Shaping a minibinder against acyl carrier protein

The target is acyl carrier protein: MNNTLESATDTLDRVNEIVLEQVPDLAVRIGPADRFSQDLGIDSLTFVDILVKVEKNFDIEIDDDELASVQTVQDILDLIARKQ

The starting design is a 79-residue minibinder: MKERERERERKERIREKARNILRKYDIIFKGMSREALRELAKELGIDVDLEGLSREQLELVIAVKLARIEEEEEEEEKQ

The two are predicted to dock like this:
Amino acid sequence: MNNTLESATDTLDRVNEIVLEQVPDLAVRIGPADRFSQDLGIDSLTFVDILVKVEKNFDIEIDDDELASVQTVQDILDLIARKQ
Amino acid sequence: MKERERERERKERIREKARNILRKYDIIFKGMSREALRELAKELGIDVDLEGLSREQLELVIAVKLARIEEEEEEEEKQ
């Protein structure tokens, strides 16, 4: 059993739970390549809420200058991996 | 450490201010073109690469910058 693969899958599931808490009517399965704005239709206020919950859930701090770098769900996963 | 806790608290205040700014200016931002949002960001001195940002990312970086200005003004008032 690959511990790294299970951890990455668990992280994706946790991030997707946060997104669905904020956008419960999201009609599509959330994949790592989905863009928050262009593909998921998430507005800027909801996006801030998602990022704050990610910070709290994973006990990380996302710098203000990193906010512009987050376009996809994978970008959040990459940030979490770097910050943990 | 007290320094890390103070910094986290300041960041949290800035994030809450940014949320309030996004709520307050929602209609105004939605009425602006992407180019107008980029120009506003430039006027505010935001120095990231703005060309690749979505409208929502532009609104976010603008709101965070305004929130930081607001926080700095409040900190100076407490002297």

The site on the target is mostly helical. It combines a nonpolar patch (Leu45, Phe47, Val48, Leu51, Val52, Leu67, Ala68) with acidic residues, including Asp49, Glu55, Glu61 and Asp64. The binder meets it mainly with its first and third helices. All complexes here are computer models, and the binding outcomes are predictions drawn from them. Mutations always refer to the binder.

What does K11N/G52K/S54D do to the starting design? The modelled interface improves. In the first helix, Lys11 forms salt bridges with target Glu61 and Asp63, whereas Asn11 hydrogen-bonds to target Glu55. Two loop positions that only graze the target gain hydrogen bonds: Lys52 through its backbone to target Gln71, and Asp54 to target Gln38. These bonds may outweigh the lost bridges, though no single mutation can be credited. This variant becomes the running best.

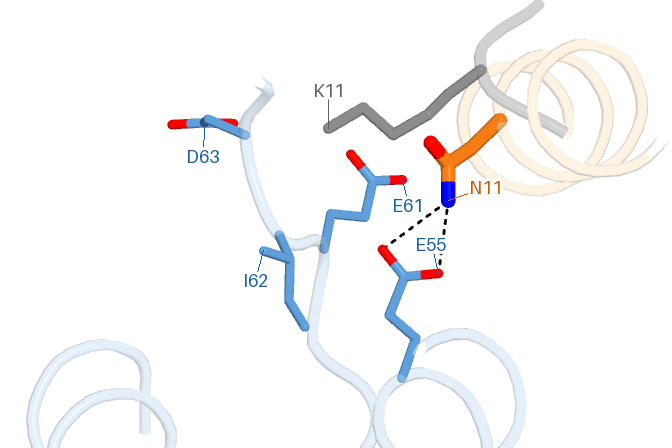
K11N, with the old side chain in gray, the new one in orange, and target Glu55, Glu61, Ile62 and Asp63 in blue. Throughout, dashed lines are the polar contacts of just the one model drawn; some don't hold up in repeat predictions, and the text doesn't count them.

How does R15Y/K30N compare with that running best? It is a poorer predicted binder and is dropped. Arg15, in the first helix, lies against target Val52, pairs with Glu55 and hydrogen-bonds to the backbone of Ile62. Tyrosine keeps the packing and the hydrogen bond but has no charge to offer Glu55. That seems the likelier cause, since Asn30 gives up only a glancing contact with target Ser44.

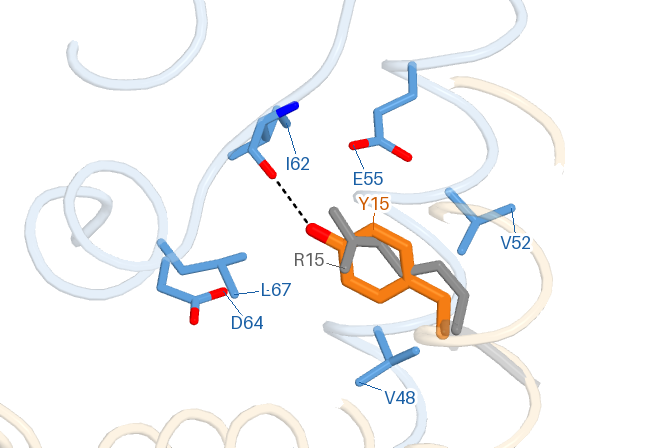
R15Y beside target Val52, Glu55 and Ile62.

What happens with R15E/Q57R? The modelled interface deteriorates sharply, so the running best stands. Glu15 puts a negative charge next to target Glu55, probably turning attraction into repulsion. In the third helix, Arg57 rests on target Phe47 and keeps the hydrogen bond to the Val70 backbone, but loses those Gln57 makes with Ala68 and Gln71. Both mutations may contribute.

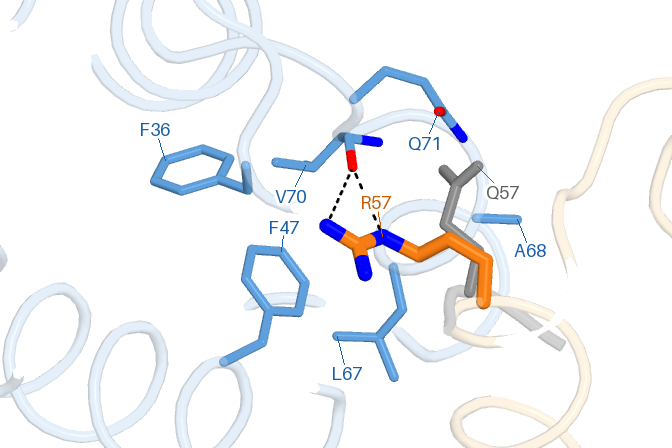
Q57R among target Phe47, Ala68, Val70 and Gln71.

And E59I on its own? This gives a better predicted binder, the new running best. Glu59, in the third helix, hydrogen-bonds to target Ser44. Isoleucine packs against that serine instead, while binder Glu56 gains hydrogen bonds to it. Shedding a negative charge near an acidic target plausibly helps, particularly when a neighbor takes over the polar role.

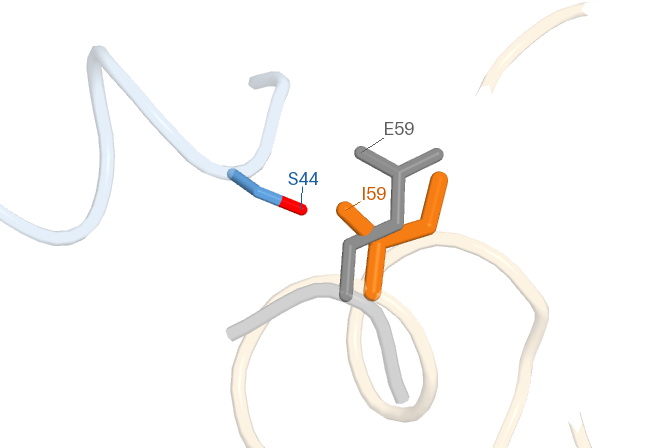
E59I next to target Ser44.

Where does R19Q/R68Q lead? The modelled interface deteriorates, and neither mutation is kept. Arg19 in the first helix and Arg68 in the third form salt bridges with target Asp49 and Asp64, respectively. The glutamines reach the same partners with hydrogen bonds, and Gln19 still lies against target Leu45 and Val48. The loss of charge pairing is a likely explanation, though its cost cannot be divided between the positions.

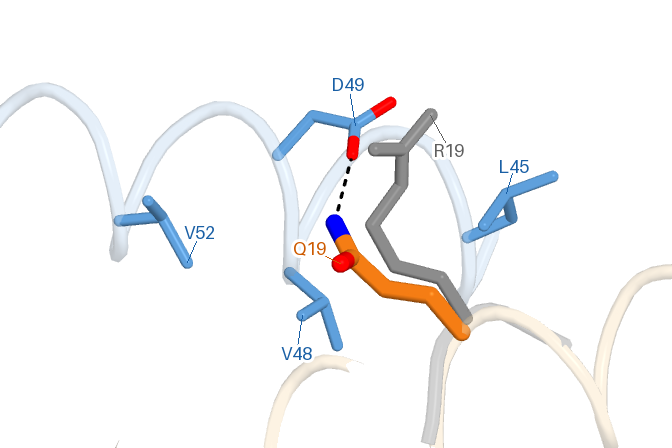
R19Q with target Leu45, Val48, Asp49 and Val52.

How does K52P/V61T/R68L fare? Predicted binding is poorer, leaving the running best unchanged. Pro52, like the lysine before it, only brushes target Gln71. In the third helix, the more polar Thr61 largely loses valine's contact with target Ala68, and Leu68 touches target Asp64 without a salt bridge. Either loss could matter.

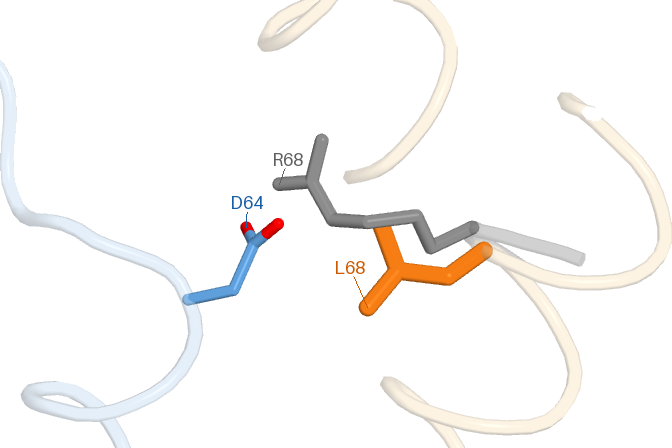
R68L beside target Asp64.

What comes of E7R/R23I? The modelled interface improves, and both mutations are carried forward. In the first helix, Glu7 hardly reaches target Glu61, while Arg7 lies against it and forms a salt bridge, although the bridge does not persist in later models. Ile23 rests on target Leu45, as Arg23 does. A positive charge facing an acid and a nonpolar side chain facing leucine both make chemical sense, but their effects are not separated.

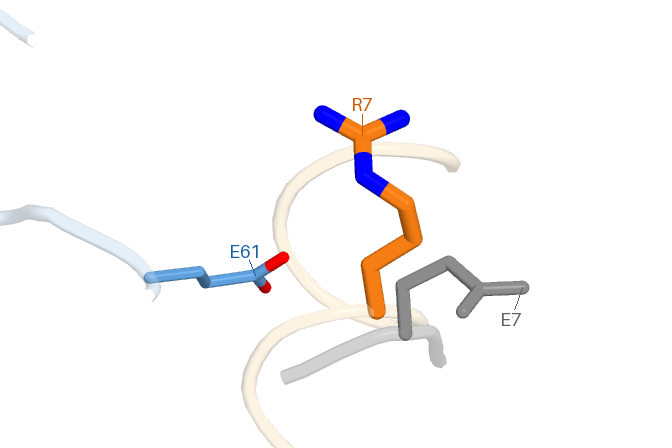
E7R next to target Glu61.

What about E35R/V61L? It is a better predicted binder and takes over as the running best. Val61 contacts target Ala68, and the longer leucine reaches Leu67 too, although some neighboring contacts, including the hydrogen bond from binder Gln57 to the Ala68 backbone, disappear. Position 35, in the second helix, has no lasting target contact with either residue. Leucine's reach is the visible gain, but the more positive overall charge may also help.

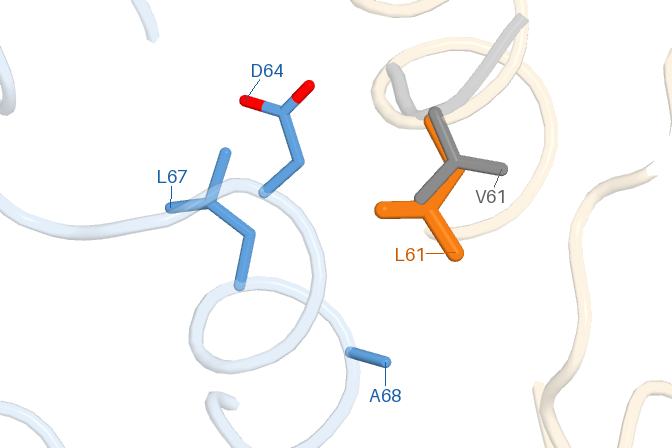
V61L near target Asp64, Leu67 and Ala68.

How does E16A/I27A/L53H perform? The modelled interface is about as good as before, so the running best stays. Positions 16 and 27 in the first helix have no stable target contact before or after. In the loop, Leu53 only skims target Ala68, whereas His53 hydrogen-bonds to its backbone, with no evident net gain.

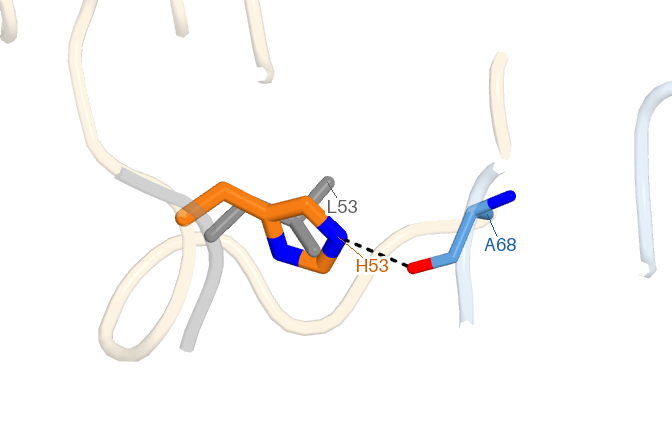
L53H beside target Ala68.

What does R15Y/I59T bring? The result is a poorer predicted binder, which is set aside. Tyr15 again keeps the hydrogen bond to the target's Ile62 backbone but loses the salt bridge with Glu55, and here the contact with Leu51 too. Thr59 sits against target Ser44 much as isoleucine does. Suspicion therefore falls mainly on position 15.

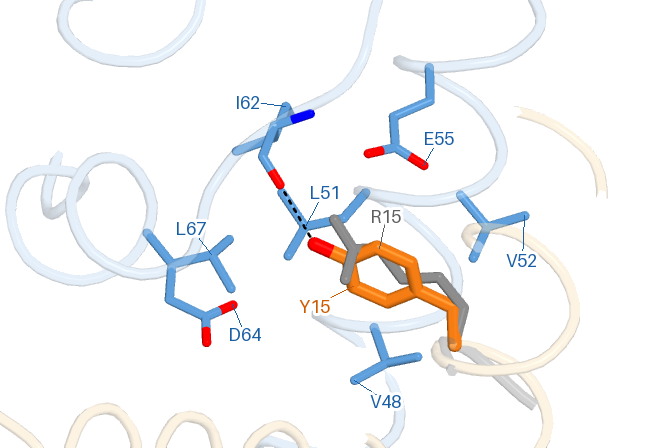
R15Y among target Leu51, Val52, Glu55 and Ile62.

How does the model respond to R15L/L53Q? The interface deteriorates markedly, and the variant is discarded. Leu15 retains contact with target Val52 but can make neither of arginine's polar bonds, to target Glu55 and Ile62. Gln53 stays as marginal to target Ala68 as Leu53. Nonpolar packing alone appears insufficient at position 15.

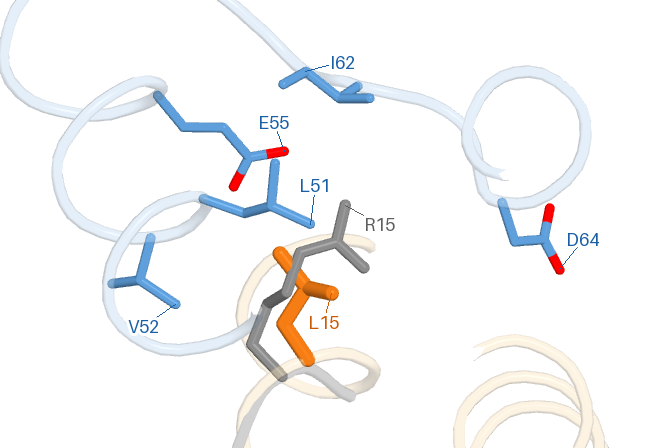
R15L with target Leu51, Val52, Glu55 and Ile62.

What is the effect of R15F/R19K/R68K? Predicted binding is poorer, and the running best holds. The lysines preserve the salt bridges with target Asp49 and Asp64. Phe15 spreads over target Val48, Val52 and Glu55 but loses both of arginine's polar bonds, which probably accounts for the decline.

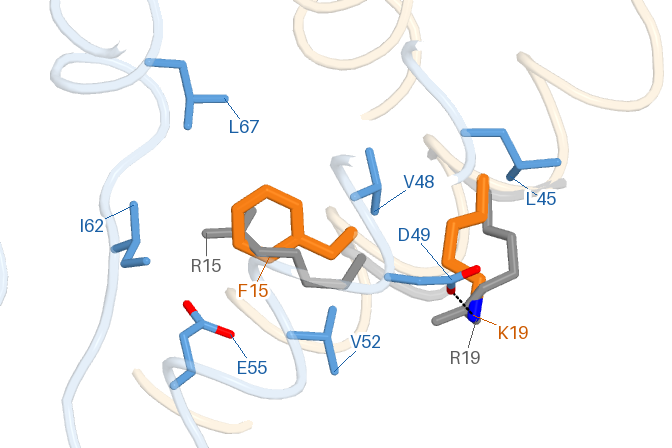
R15F and R19K near target Leu45, Val48, Asp49, Val52 and Glu55.

What does L53H do alone? Predicted binding is essentially unchanged, so it is not adopted. Histidine again hydrogen-bonds to the backbone of target Ala68. Binder Asp54 gains a hydrogen bond to target Ser37, while binder Glu56 loses contact with that serine. An extra hydrogen bond need not pay off, perhaps because it only replaces one with water.

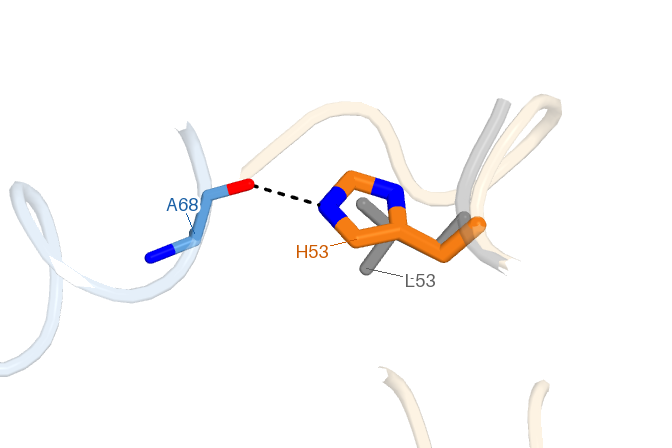
L53H and target Ala68.

And L53H/L60F? The modelled interface holds level, and the running best remains. His53 makes its usual backbone bond. In the third helix, Leu60 packs against target Phe47 and Leu67, and phenylalanine extends this to Ser44, Val48 and Leu51. Binder Glu56, however, loses its backbone hydrogen bond to target Ser44. Since L53H alone is neutral, the larger ring seems tolerated without being an advantage.

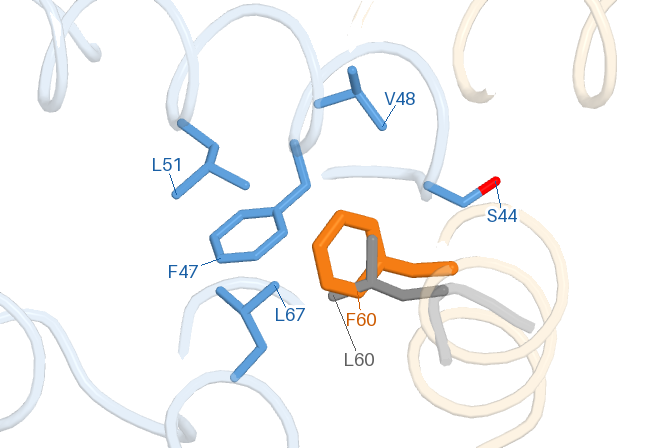
L60F among target Ser44, Phe47, Val48, Leu51 and Leu67.

What follows from R7K/R15I/I23V? This is a much poorer predicted binder and is not kept. Lys7 trades contact with target Glu61 for a salt bridge with Asp63, and Val23 still rests on target Leu45. The short, branched Ile15 makes only glancing contacts where arginine has packing and polar bonds, making it the likeliest cause.

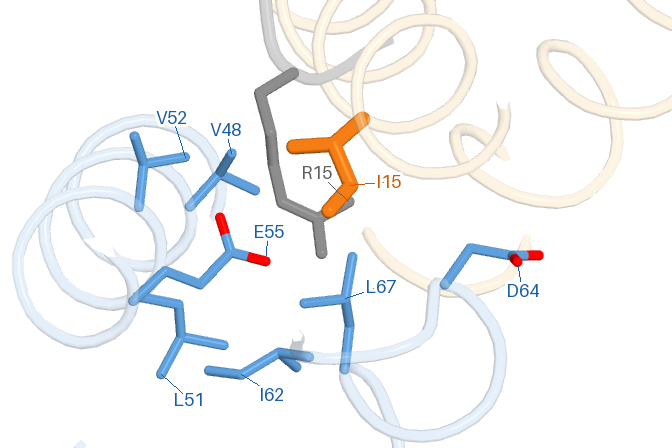
R15I near target Val48, Val52, Glu55, Ile62 and Leu67.

How does L53H/K78A turn out? The modelled interface neither improves nor deteriorates appreciably, so the running best is retained. His53 bonds to the target's Ala68 backbone once more, while binder Leu60 and Val64 lose contact with target Leu67 and Asp64, respectively. Position 78, near the binder's end, has no steady contact as lysine or alanine.

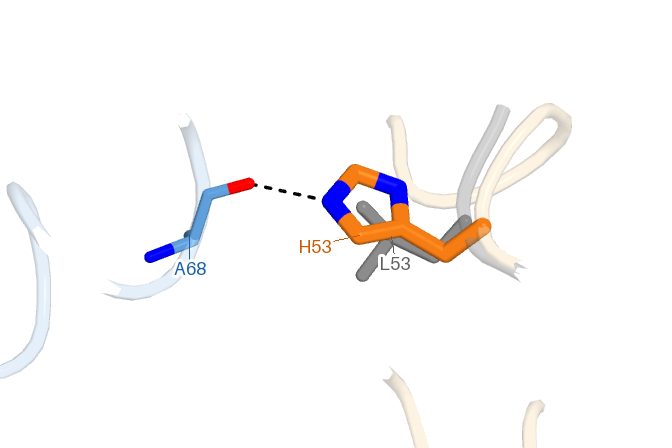
L53H alongside target Ala68.

The overall best design carries E7R/K11N/R23I/E35R/G52K/S54D/E59I/V61L. It is a far better predicted binder than the start, and its interface is modelled with confidence.

Its sequence is: MKERERRRERNERIREKARNILIKYDIIFKGMSRRALRELAKELGIDVDLEKLDREQLILLIAVKLARIEEEEEEEEKQ

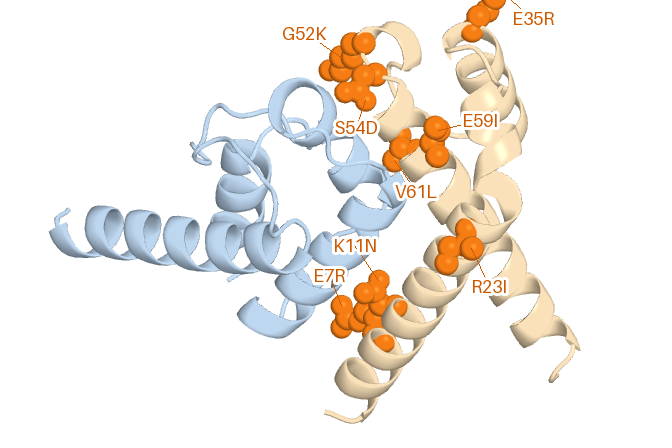
The whole final complex, with the target in pale blue, the binder in pale orange and the side chains that differ from the start as orange spheres.

The predictions favor a binder that covers this target's nonpolar patch and meets the surrounding acids with positive charge. Arg15 looks central, since it packs against target Leu51 and Val52 while bonding to Glu55 and the Ile62 backbone. Every variant replacing it fares worse, those with aromatic residues less severely than those with glutamate, leucine or isoleucine, although other mutations always accompany the replacement. Positive side chains also appear to suit binder positions 19 and 68, opposite target Asp49 and Asp64.

For packing, the models favor binder Leu22 and Ile23 over target Leu45, Ile59 against Ser44, Leu60 over Phe47 and Leu67, and Leu61 over Leu67 and Ala68. Binder Asn11, Glu56 and Gln57 supply hydrogen bonds to target Glu55, Ser44 and the Val70 backbone, respectively. They argue against placing acids next to the target's acids, neutralizing the arginines at 15, 19 and 68, or counting on added bulk at 60 or an extra hydrogen bond at 53 to strengthen predicted binding.